User: The target is the molybdopterin synthase sulfur carrier subunit from bacteria.

Target sequence: MTVKVRFFAVLRERTGVSSTVLTFEGSPSVHEAWQLLQQQYPVLGPFSECVTFAVNREYVNQHHRLHDGDELALIPPVSGGCDREVQ

Starting antibody Fv, numbered sequentially along each chain: VH: EVQLQQSGAELVKPGASVKISCKASGYTSIFIYDNWVKQSRGKSLEWIGYINPSLGKTNYNQRFKGKATLTVDKSSSTAYIQLNSLTSEDSAVYYCARIVIEESTGMAYWGQGTSVTVSS VL: DIVMTQTTSSLSASLGDRVTISCRASQDVSDLVNWYQQKPDGTVKLLLYYTSTLQSGVPSRFSGSGSGTDYSLTISNLEPEDIATYYCQQSKYSPFTFGGGTKLEIK

In silico complex, binder last:
Amino acid sequence: MTVKVRFFAVLRERTGVSSTVLTFEGSPSVHEAWQLLQQQYPVLGPFSECVTFAVNREYVNQHHRLHDGDELALIPPVSGGCDREVQ
Amino acid sequence: EVQLQQSGAELVKPGASVKISCKASGYTSIFIYDNWVKQSRGKSLEWIGYINPSLGKTNYNQRFKGKATLTVDKSSSTAYIQLNSLTSEDSAVYYCARIVIEESTGMAYWGQGTSVTVSS
Amino acid sequence: DIVMTQTTSSLSASLGDRVTISCRASQDVSDLVNWYQQKPDGTVKLLLYYTSTLQSGVPSRFSGSGSGTDYSLTISNLEPEDIATYYCQQSKYSPFTFGGGTKLEIK
């Protein structure tokens, strides 16, 4: 199965690409795809706790199962960042 | 290409409420944050809050809780701010501003501003 | 609240000059700083986000730098259309506060 991955805004800048393709056997979770992406693009590591996910233009959590032809969007933080301070 | 069109100027009495609209055209995305910003005459910009209707997420500047309520009508691509219990301190220009996260993490699109004047 | 301080409220410079506008945060904001231009007619435009990332359609004579608490906007080769007020904004901690602004005039 294949999943198209989209990098938005600062993630696009840091990876140097707007998209990539992942190939899996079986039906991976978003979490599993995210782990693989961080291995392929170590520059994503600092965002590991604050990236939001969408599949086929719908927000999902990390447990969401991916299917062949899905589009996974990686959405960087717009506010709060990865280490939000209590106010 | 995104354009934000705000409703017209408001002249109101103290204690009244107003509701300002901000209609988006030209681009539709679920990856948006619609922000509102206040600017009193001759003063700096002041962030009021944002709404992301797809996440069901709002975030308010604590100074505006109880004063401002942010809503969105998805079917008309229109965001709203309601300002309650108006005083002369609320006289300002109110801007809507949109983050389209596919493009940037800053407020890339701004409405023209809506002047609110509170006078007796 | 995070205070964003632009100590220079007004700046006068000549066409072709290079100017730097400073912005200091009251605590570390981890490069989550945006810069905006407000023209005299009230029109607002995003120049930079995430400290140094240039917004699409913004001329390359605008650049940003900084880290931690200290951030700056640099405008090289000033042009007449650069007459505006420039605001920094942090977006790490709610409320996402703006600086007081720096009004740029060209002699």

Expert: All structures and binding effects here are computed estimates that experiments would have to confirm.

User: In the binder, H:Tyr33 (CDR-H1) packs against target Val78, while in CDR-L3 L:Lys92 bonds to Gly80 and L:Phe96 touches Ser79. Do H:tyrosine 33 to asparagine, L:lysine 92 to leucine and L:phenylalanine 96 to tyrosine improve predicted binding?

Expert: No, they make it far worse, and no reliable pose emerges. Losing the ring over Val78 may matter, but the mutations can't be separated. The start remains the reference.

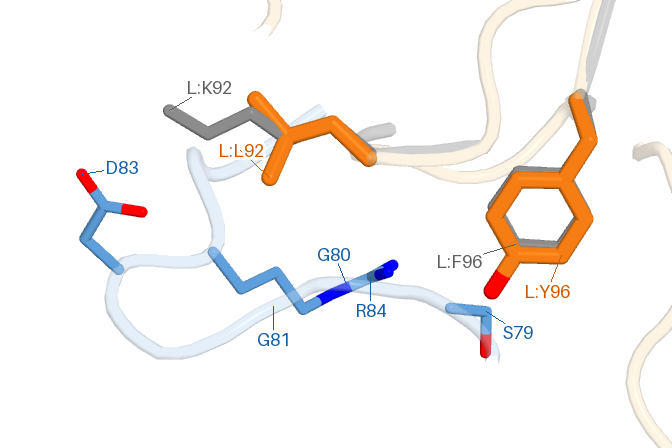
L:lysine 92 to leucine and L:phenylalanine 96 to tyrosine overlaid on the earlier pose near Ser79 and Gly80, with old side chains gray, new ones orange and target residues (unprefixed throughout) blue. The close-ups each come from a single predicted structure, whose polar contacts are dashed; the discussion ignores those that don't recur across predictions.

User: H:Ile30 (CDR-H1) contacts target Arg57 and Tyr59. In CDR-L3, L:Ser91 bonds to Gly80 and L:Tyr93 grazes Asp83 and Glu85. What happens with H:isoleucine 30 to valine, L:serine 91 to asparagine and L:tyrosine 93 to arginine?

Expert: Predicted binding is roughly unchanged, so the reference stays. The pose shifts and H:Val30 makes lighter contact, but the Gly80 bond survives, probably because it uses only backbone atoms.

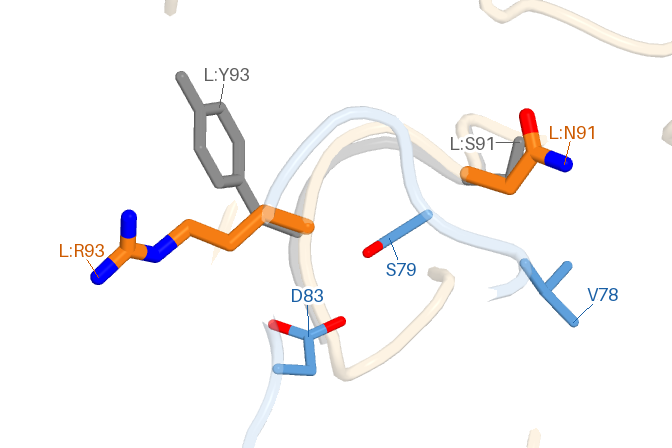
L:serine 91 to asparagine and L:tyrosine 93 to arginine in the new pose, near Ser79 and Asp83.

User: H:Ile101 (CDR-H3) covers target Phe8, Ile75, Pro76 and Val78, and L:Leu32 (CDR-L1) brushes Gly81. After H:isoleucine 101 to methionine and L:leucine 32 to asparagine, does predicted binding go down?

Expert: No, it goes up, and this becomes the reference. H:Met101 loses Phe8 but holds the rest, and L:Asn32 meets Gly80. Flexible methionine may suit this nonpolar patch, though either mutation could be responsible.

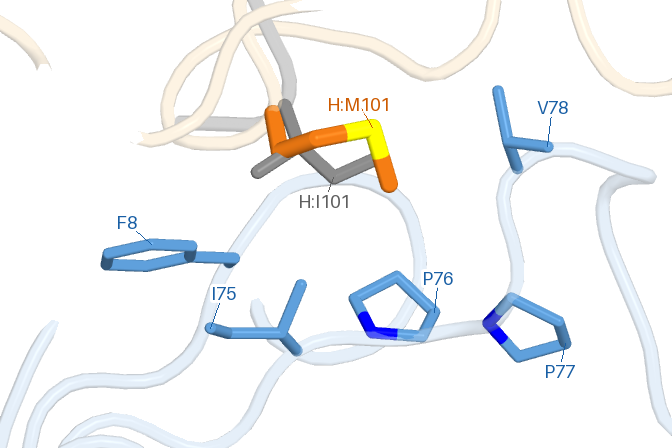
H:isoleucine 101 to methionine among Phe8, Ile75, Pro76 and Val78.

User: H:Ser54 (CDR-H2) touches target Tyr59. In CDR-H3, H:Ile99 touches Val78 and H:Ser104 skims Ala9. Do H:serine 54 to phenylalanine, H:isoleucine 99 to tryptophan and H:serine 104 to glycine make a weaker binder?

Expert: Yes, it is predicted to be weaker. Both rings keep the old partners, but the pose moves and CDR-H3 loses its backbone bonds to Arg12. Added bulk or a looser loop could explain that.

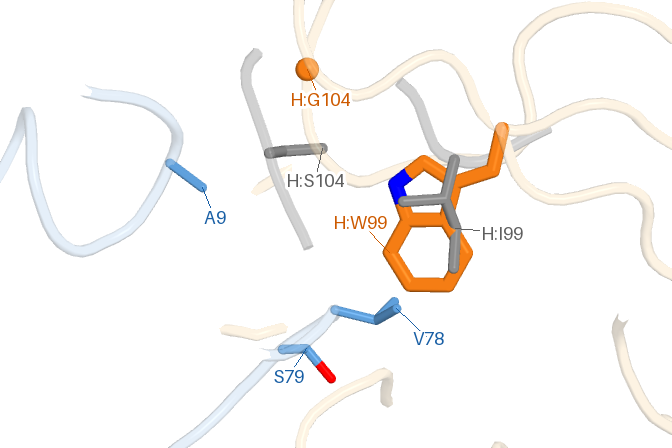
H:isoleucine 99 to tryptophan and H:serine 104 to glycine near Ala9 and Val78.

User: H:Asn52 (CDR-H2) and L:Thr53 (CDR-L2) only graze target Tyr59 and Glu13, respectively. Suppose H:asparagine 52 to valine and L:threonine 53 to histidine were introduced. What would happen?

Expert: Binding would be expected to weaken. L:His53 gains a hydrogen bond to Glu13, while H:Ile99 slips off Val78. The contacts give no clear explanation.

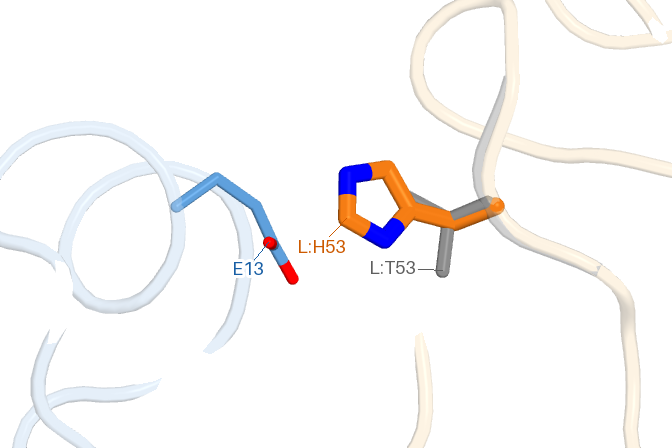
L:threonine 53 to histidine beside Glu13, in the new pose.

User: H:Phe31 (CDR-H1) lies against target Phe8, Ala54, Arg57, Tyr59 and Ile75, and H:Ser104 skims Ala9. Do H:phenylalanine 31 to valine and H:serine 104 to tryptophan improve recognition?

Expert: No, predicted recognition worsens sharply, with no dependable pose. Valine is probably too small for that patch, and tryptophan may crowd CDR-H3.

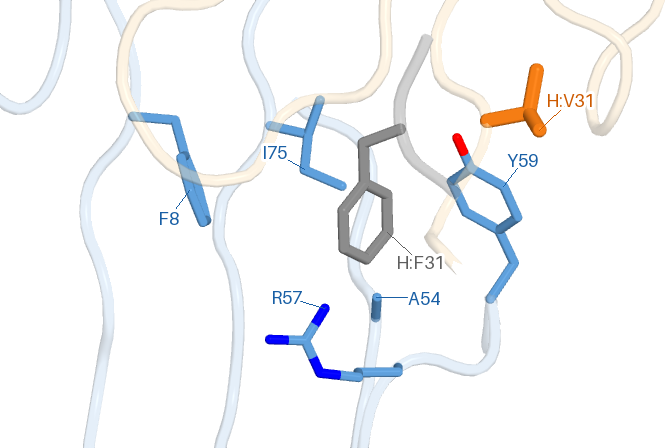
H:phenylalanine 31 to valine with Phe8, Ala54, Tyr59 and Ile75.

User: H:Phe31 fills that same patch, H:Glu102 (CDR-H3) contacts target Phe8 and Arg12, and L:Lys92 now just brushes Ser79 and Asp83. Do H:phenylalanine 31 to leucine, H:glutamate 102 to serine and L:lysine 92 to arginine improve binding?

Expert: No, the prediction is worse. H:Ser102 keeps its contacts and L:Arg92 bonds to the Cys82 backbone, but H:Leu31 reaches only Phe8 and Ile75. That again suggests the broad ring matters.

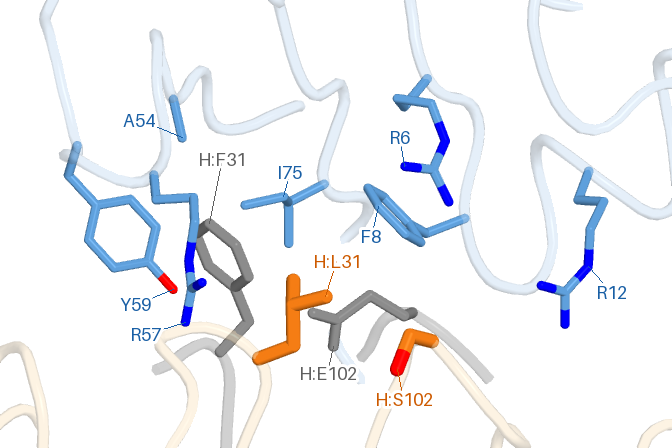
H:phenylalanine 31 to leucine and H:glutamate 102 to serine near Phe8, Arg12 and Ile75.

User: H:Ile30 now lightly touches target Arg57, Glu58 and Tyr59, and the H:Glu103 backbone (CDR-H3) bonds to Arg12. What happens with H:isoleucine 30 to alanine and H:glutamate 103 to asparagine?

Expert: Predicted binding improves, giving a new reference. Both new residues make only faint contact, but CDR-L3 gains backbone bonds to Ser79 and Gly80. The benefit may be indirect.

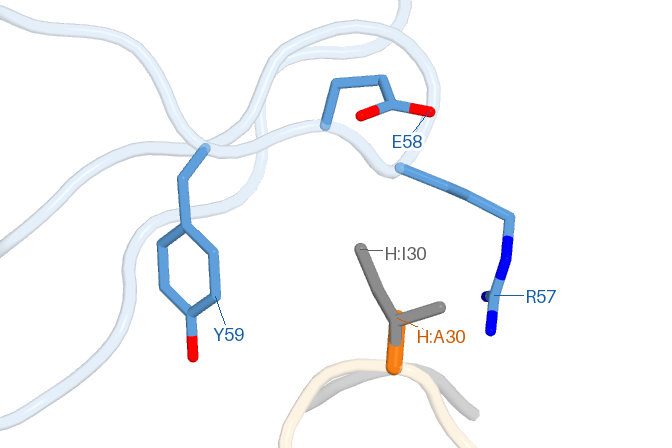
H:isoleucine 30 to alanine beside Arg57, Glu58 and Tyr59.

User: H:Ala30 grazes target Arg57 and Tyr59, L:Thr53 rests on Glu13, and L:Lys92 bonds along Ser79 to Gly81. After H:alanine 30 to threonine, L:threonine 53 to arginine and L:lysine 92 to phenylalanine, does binding drop?

Expert: No, it is predicted to rise, and the reference takes these mutations. L:Arg53 forms a salt bridge with Glu13, L:Phe92 keeps the backbone bonds, and H:Met101 gains one to Ala9. The charge pairing is a plausible contributor, though untested alone.

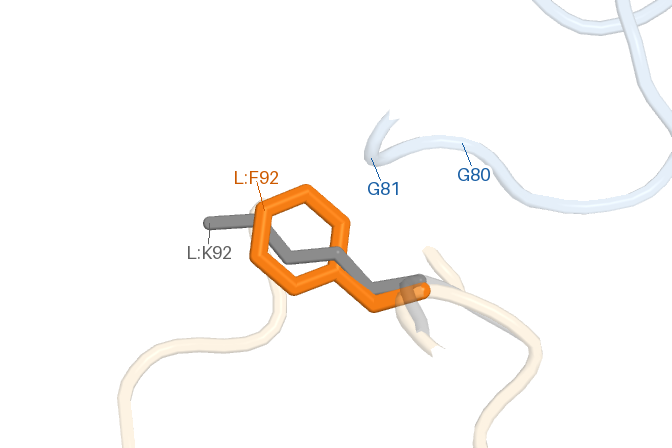
L:lysine 92 to phenylalanine beside Gly80 and Gly81, in the new pose.

User: H:Tyr27 (CDR-H1) brushes target Arg57, L:Phe92 holds Ser79 to Gly81, and L:Phe96 covers Val78 and Ser79. Do H:tyrosine 27 to leucine, L:phenylalanine 92 to methionine and L:phenylalanine 96 to tryptophan weaken the binder?

Expert: Yes, greatly, in the prediction. H:Leu27 loses contact, and although L:Trp96 bonds to Ser79, L:Met92 lacks the backbone bonds. The larger ring may disturb the fit against this loop.

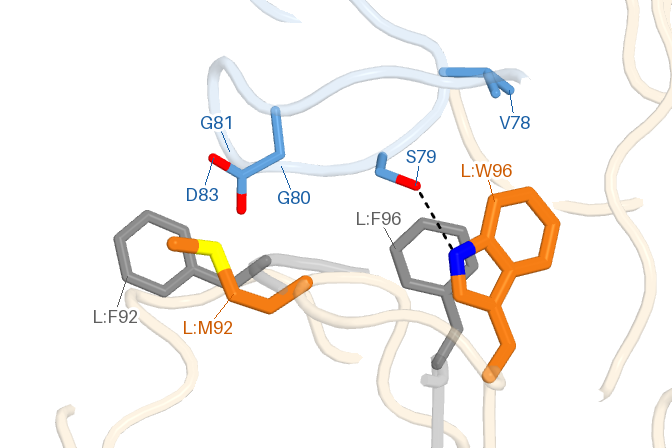
L:phenylalanine 92 to methionine and L:phenylalanine 96 to tryptophan along Val78 to Gly81.

User: H:Asn52 now hydrogen-bonds to target Tyr59, and L:Asn32 skims Val10 and Gly80. Suppose we introduce H:asparagine 52 to glutamate and L:asparagine 32 to leucine?

Expert: Modelled binding weakens. H:Glu52 keeps the bond and L:Leu32 packs more closely, but CDR-H3 contacts with Ile75 and Val78 fade. A charge beside Tyr59 may be costly to shield from water.

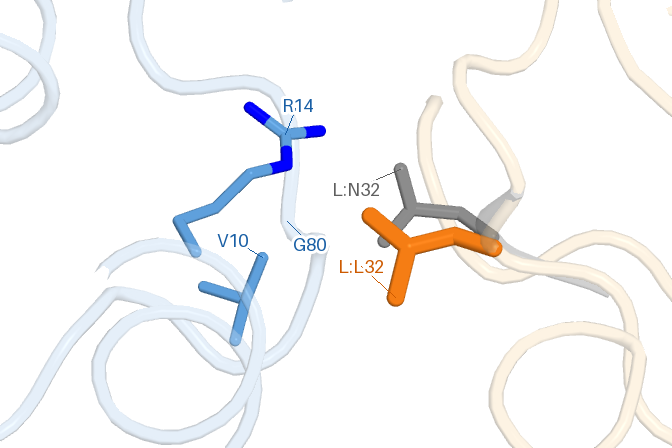
L:asparagine 32 to leucine near Val10, Arg14 and Gly80.

User: H:Thr30 grazes target Arg57 and Tyr59. H:Glu102 contacts Phe8 and Arg12 and now pairs with Arg57. Do H:threonine 30 to tryptophan and H:glutamate 102 to valine improve recognition?

Expert: No, predicted recognition is much poorer. H:Trp30 settles on Phe8 and Arg57, while H:Val102 retains none of glutamate's contacts and bonds to Ala9 instead. Crowding and the lost salt bridge could both contribute.

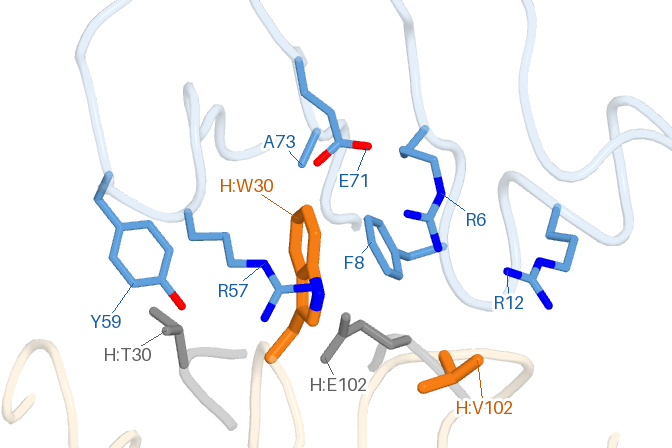
H:threonine 30 to tryptophan and H:glutamate 102 to valine near Arg6, Phe8, Arg12 and Arg57.

User: H:Ile32 (CDR-H1) has no lasting target contact, H:Ser54 touches Tyr59, and L:Asn32 skims Val10 and Gly80. Do H:isoleucine 32 to valine, H:serine 54 to methionine and L:asparagine 32 to leucine improve binding?

Expert: Yes, the prediction improves, making this the reference. H:Met54 lies on Tyr59 and L:Leu32 on Val10, both sensible nonpolar pairings. CDR-L3 loses some backbone bonds, but H:Tyr33 gains a bond to Pro76 and H:Asn59 one to Glu85. L:Leu32 also appeared in the weaker H:Glu52 mutant, which points suspicion at that glutamate.

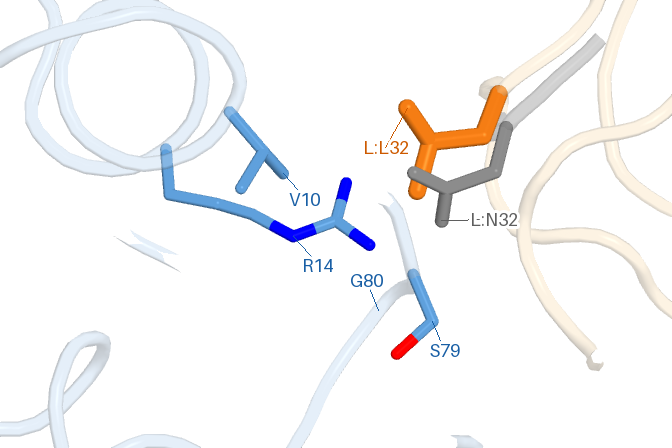
L:asparagine 32 to leucine with Val10, Arg14, Ser79 and Gly80.

User: H:Asn52 bonds to target Tyr59, and H:Thr105 (CDR-H3) rests on Ala9 and Val10. What happens with H:asparagine 52 to glutamate and H:threonine 105 to leucine?

Expert: Predicted binding gets far weaker. H:Leu105 keeps its partners, but the Tyr59 bond goes, as do those from H:Tyr33 to Pro76 and H:Tyr50 to Glu85. Glutamate again looks unsuitable, though leucine may share the blame.

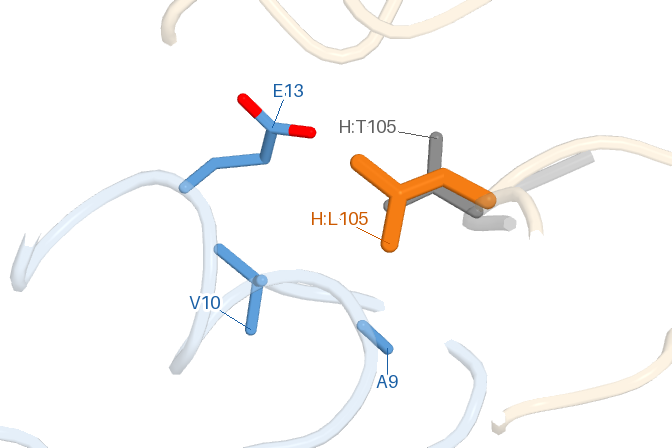
H:threonine 105 to leucine near Ala9, Val10 and Glu13.

User: H:Leu55 (CDR-H2) touches target Tyr59, and L:Tyr50 (CDR-L2) touches Glu13 and bonds to Arg14. After H:leucine 55 to phenylalanine and L:tyrosine 50 to phenylalanine, does binding fall?

Expert: Yes, it is predicted to fall. Both rings pack, but L:Phe50 has no hydroxyl for Arg14, and H:Asn52 loses its Tyr59 bond. Those polar losses are the likely cost.

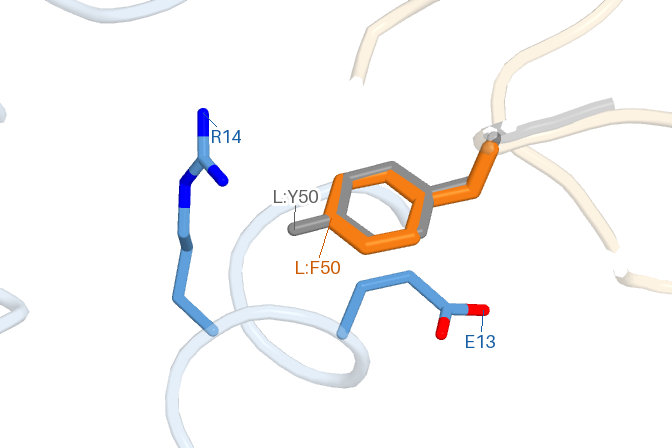
L:tyrosine 50 to phenylalanine beside Glu13 and Arg14.

User: Framework residue L:Tyr49 brushes target Arg12 and Glu13, while L:Ser94 (CDR-L3) bonds to the Arg84 backbone and touches Glu85. Do L:tyrosine 49 to aspartate and L:serine 94 to glutamine make a weaker binder?

Expert: Yes, a much weaker one is predicted. L:Asp49 loses contact, and L:Gln94 packs against Ser79, Asp83 and Arg84 without the backbone bond. L:Arg53 also ends up near the like-charged Arg12. Glutamine may be too long here, or aspartate may unsettle CDR-L2.

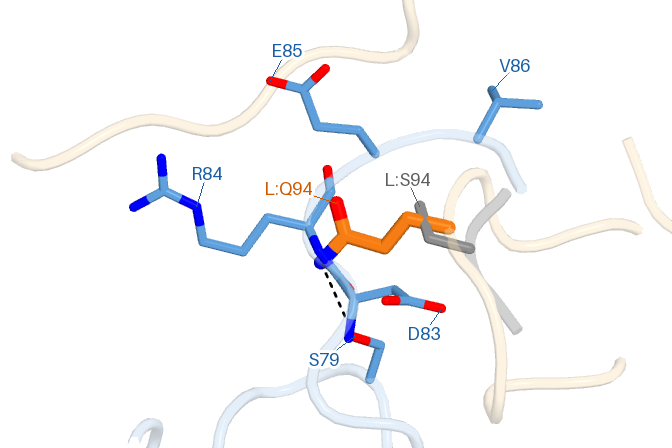
L:serine 94 to glutamine near Ser79, Asp83, Arg84 and Glu85.

User: The H:Asn103 backbone now bonds to target Arg12, and L:Ser94 holds Arg84 and Glu85. Suppose H:asparagine 103 to threonine and L:serine 94 to alanine were introduced?

Expert: Little change is predicted, so the reference stands. H:Thr103 only grazes Arg12, but L:Ala94 preserves serine's contacts, suggesting that small size matters more than the hydroxyl.

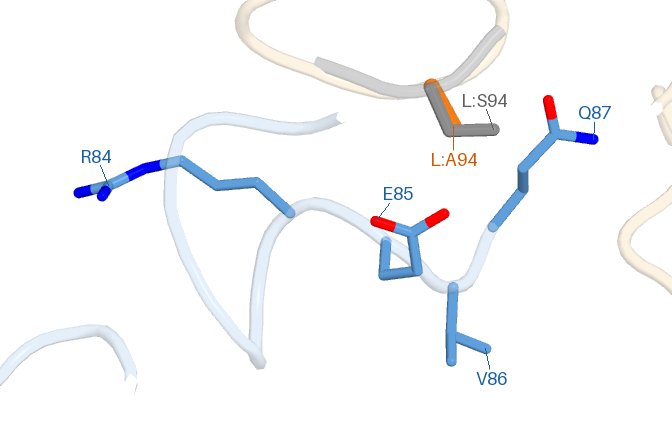
L:serine 94 to alanine beside Arg84 and Glu85.

User: Which design is best overall?

Expert: The current reference, predicted to bind far better than the start. It carries H:Thr30, H:Val32, H:Met54, H:Met101, H:Asn103, L:Arg53 and L:Phe92, with the original L:Leu32 restored.

Final sequence: VH: EVQLQQSGAELVKPGASVKISCKASGYTSTFVYDNWVKQSRGKSLEWIGYINPMLGKTNYNQRFKGKATLTVDKSSSTAYIQLNSLTSEDSAVYYCARIVMENSTGMAYWGQGTSVTVSS VL: DIVMTQTTSSLSASLGDRVTISCRASQDVSDLVNWYQQKPDGTVKLLLYYTSRLQSGVPSRFSGSGSGTDYSLTISNLEPEDIATYYCQQSFYSPFTFGGGTKLEIK

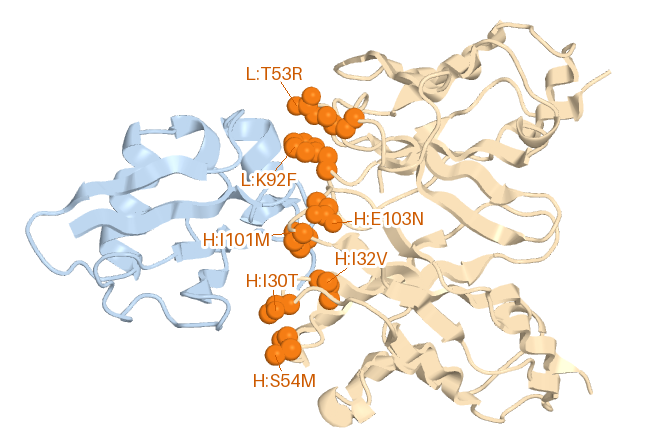
The final complex, with the target pale blue, the binder pale orange and side chains differing from the start as orange spheres.

User: What does this target want from a binder?

Expert: The predictions favor nonpolar packing edged with polar bonds, though no mutation was tested alone. H:Phe31 spreads a broad ring over target Phe8, Ala54, Tyr59 and Ile75, with flexible H:Met101 nearby. H:Tyr33, H:Ile99 and L:Phe96 surround Val78, while H:Met54, H:Leu55 and neutral H:Asn52 meet Tyr59.

On the target's charged residues, they favor acidic H:Glu102 at Arg6, basic L:Arg53 at Glu13 and the L:Tyr50 hydroxyl at Arg14. CDR-L3 should keep its backbone bonds to Gly80 and Arg84, with L:Phe92 and a small residue at L:94.

They disfavor shrinking H:31 or H:33, glutamate at H:52, aspartate at L:49, and bulkier rings at H:30, H:99, H:104 or L:96.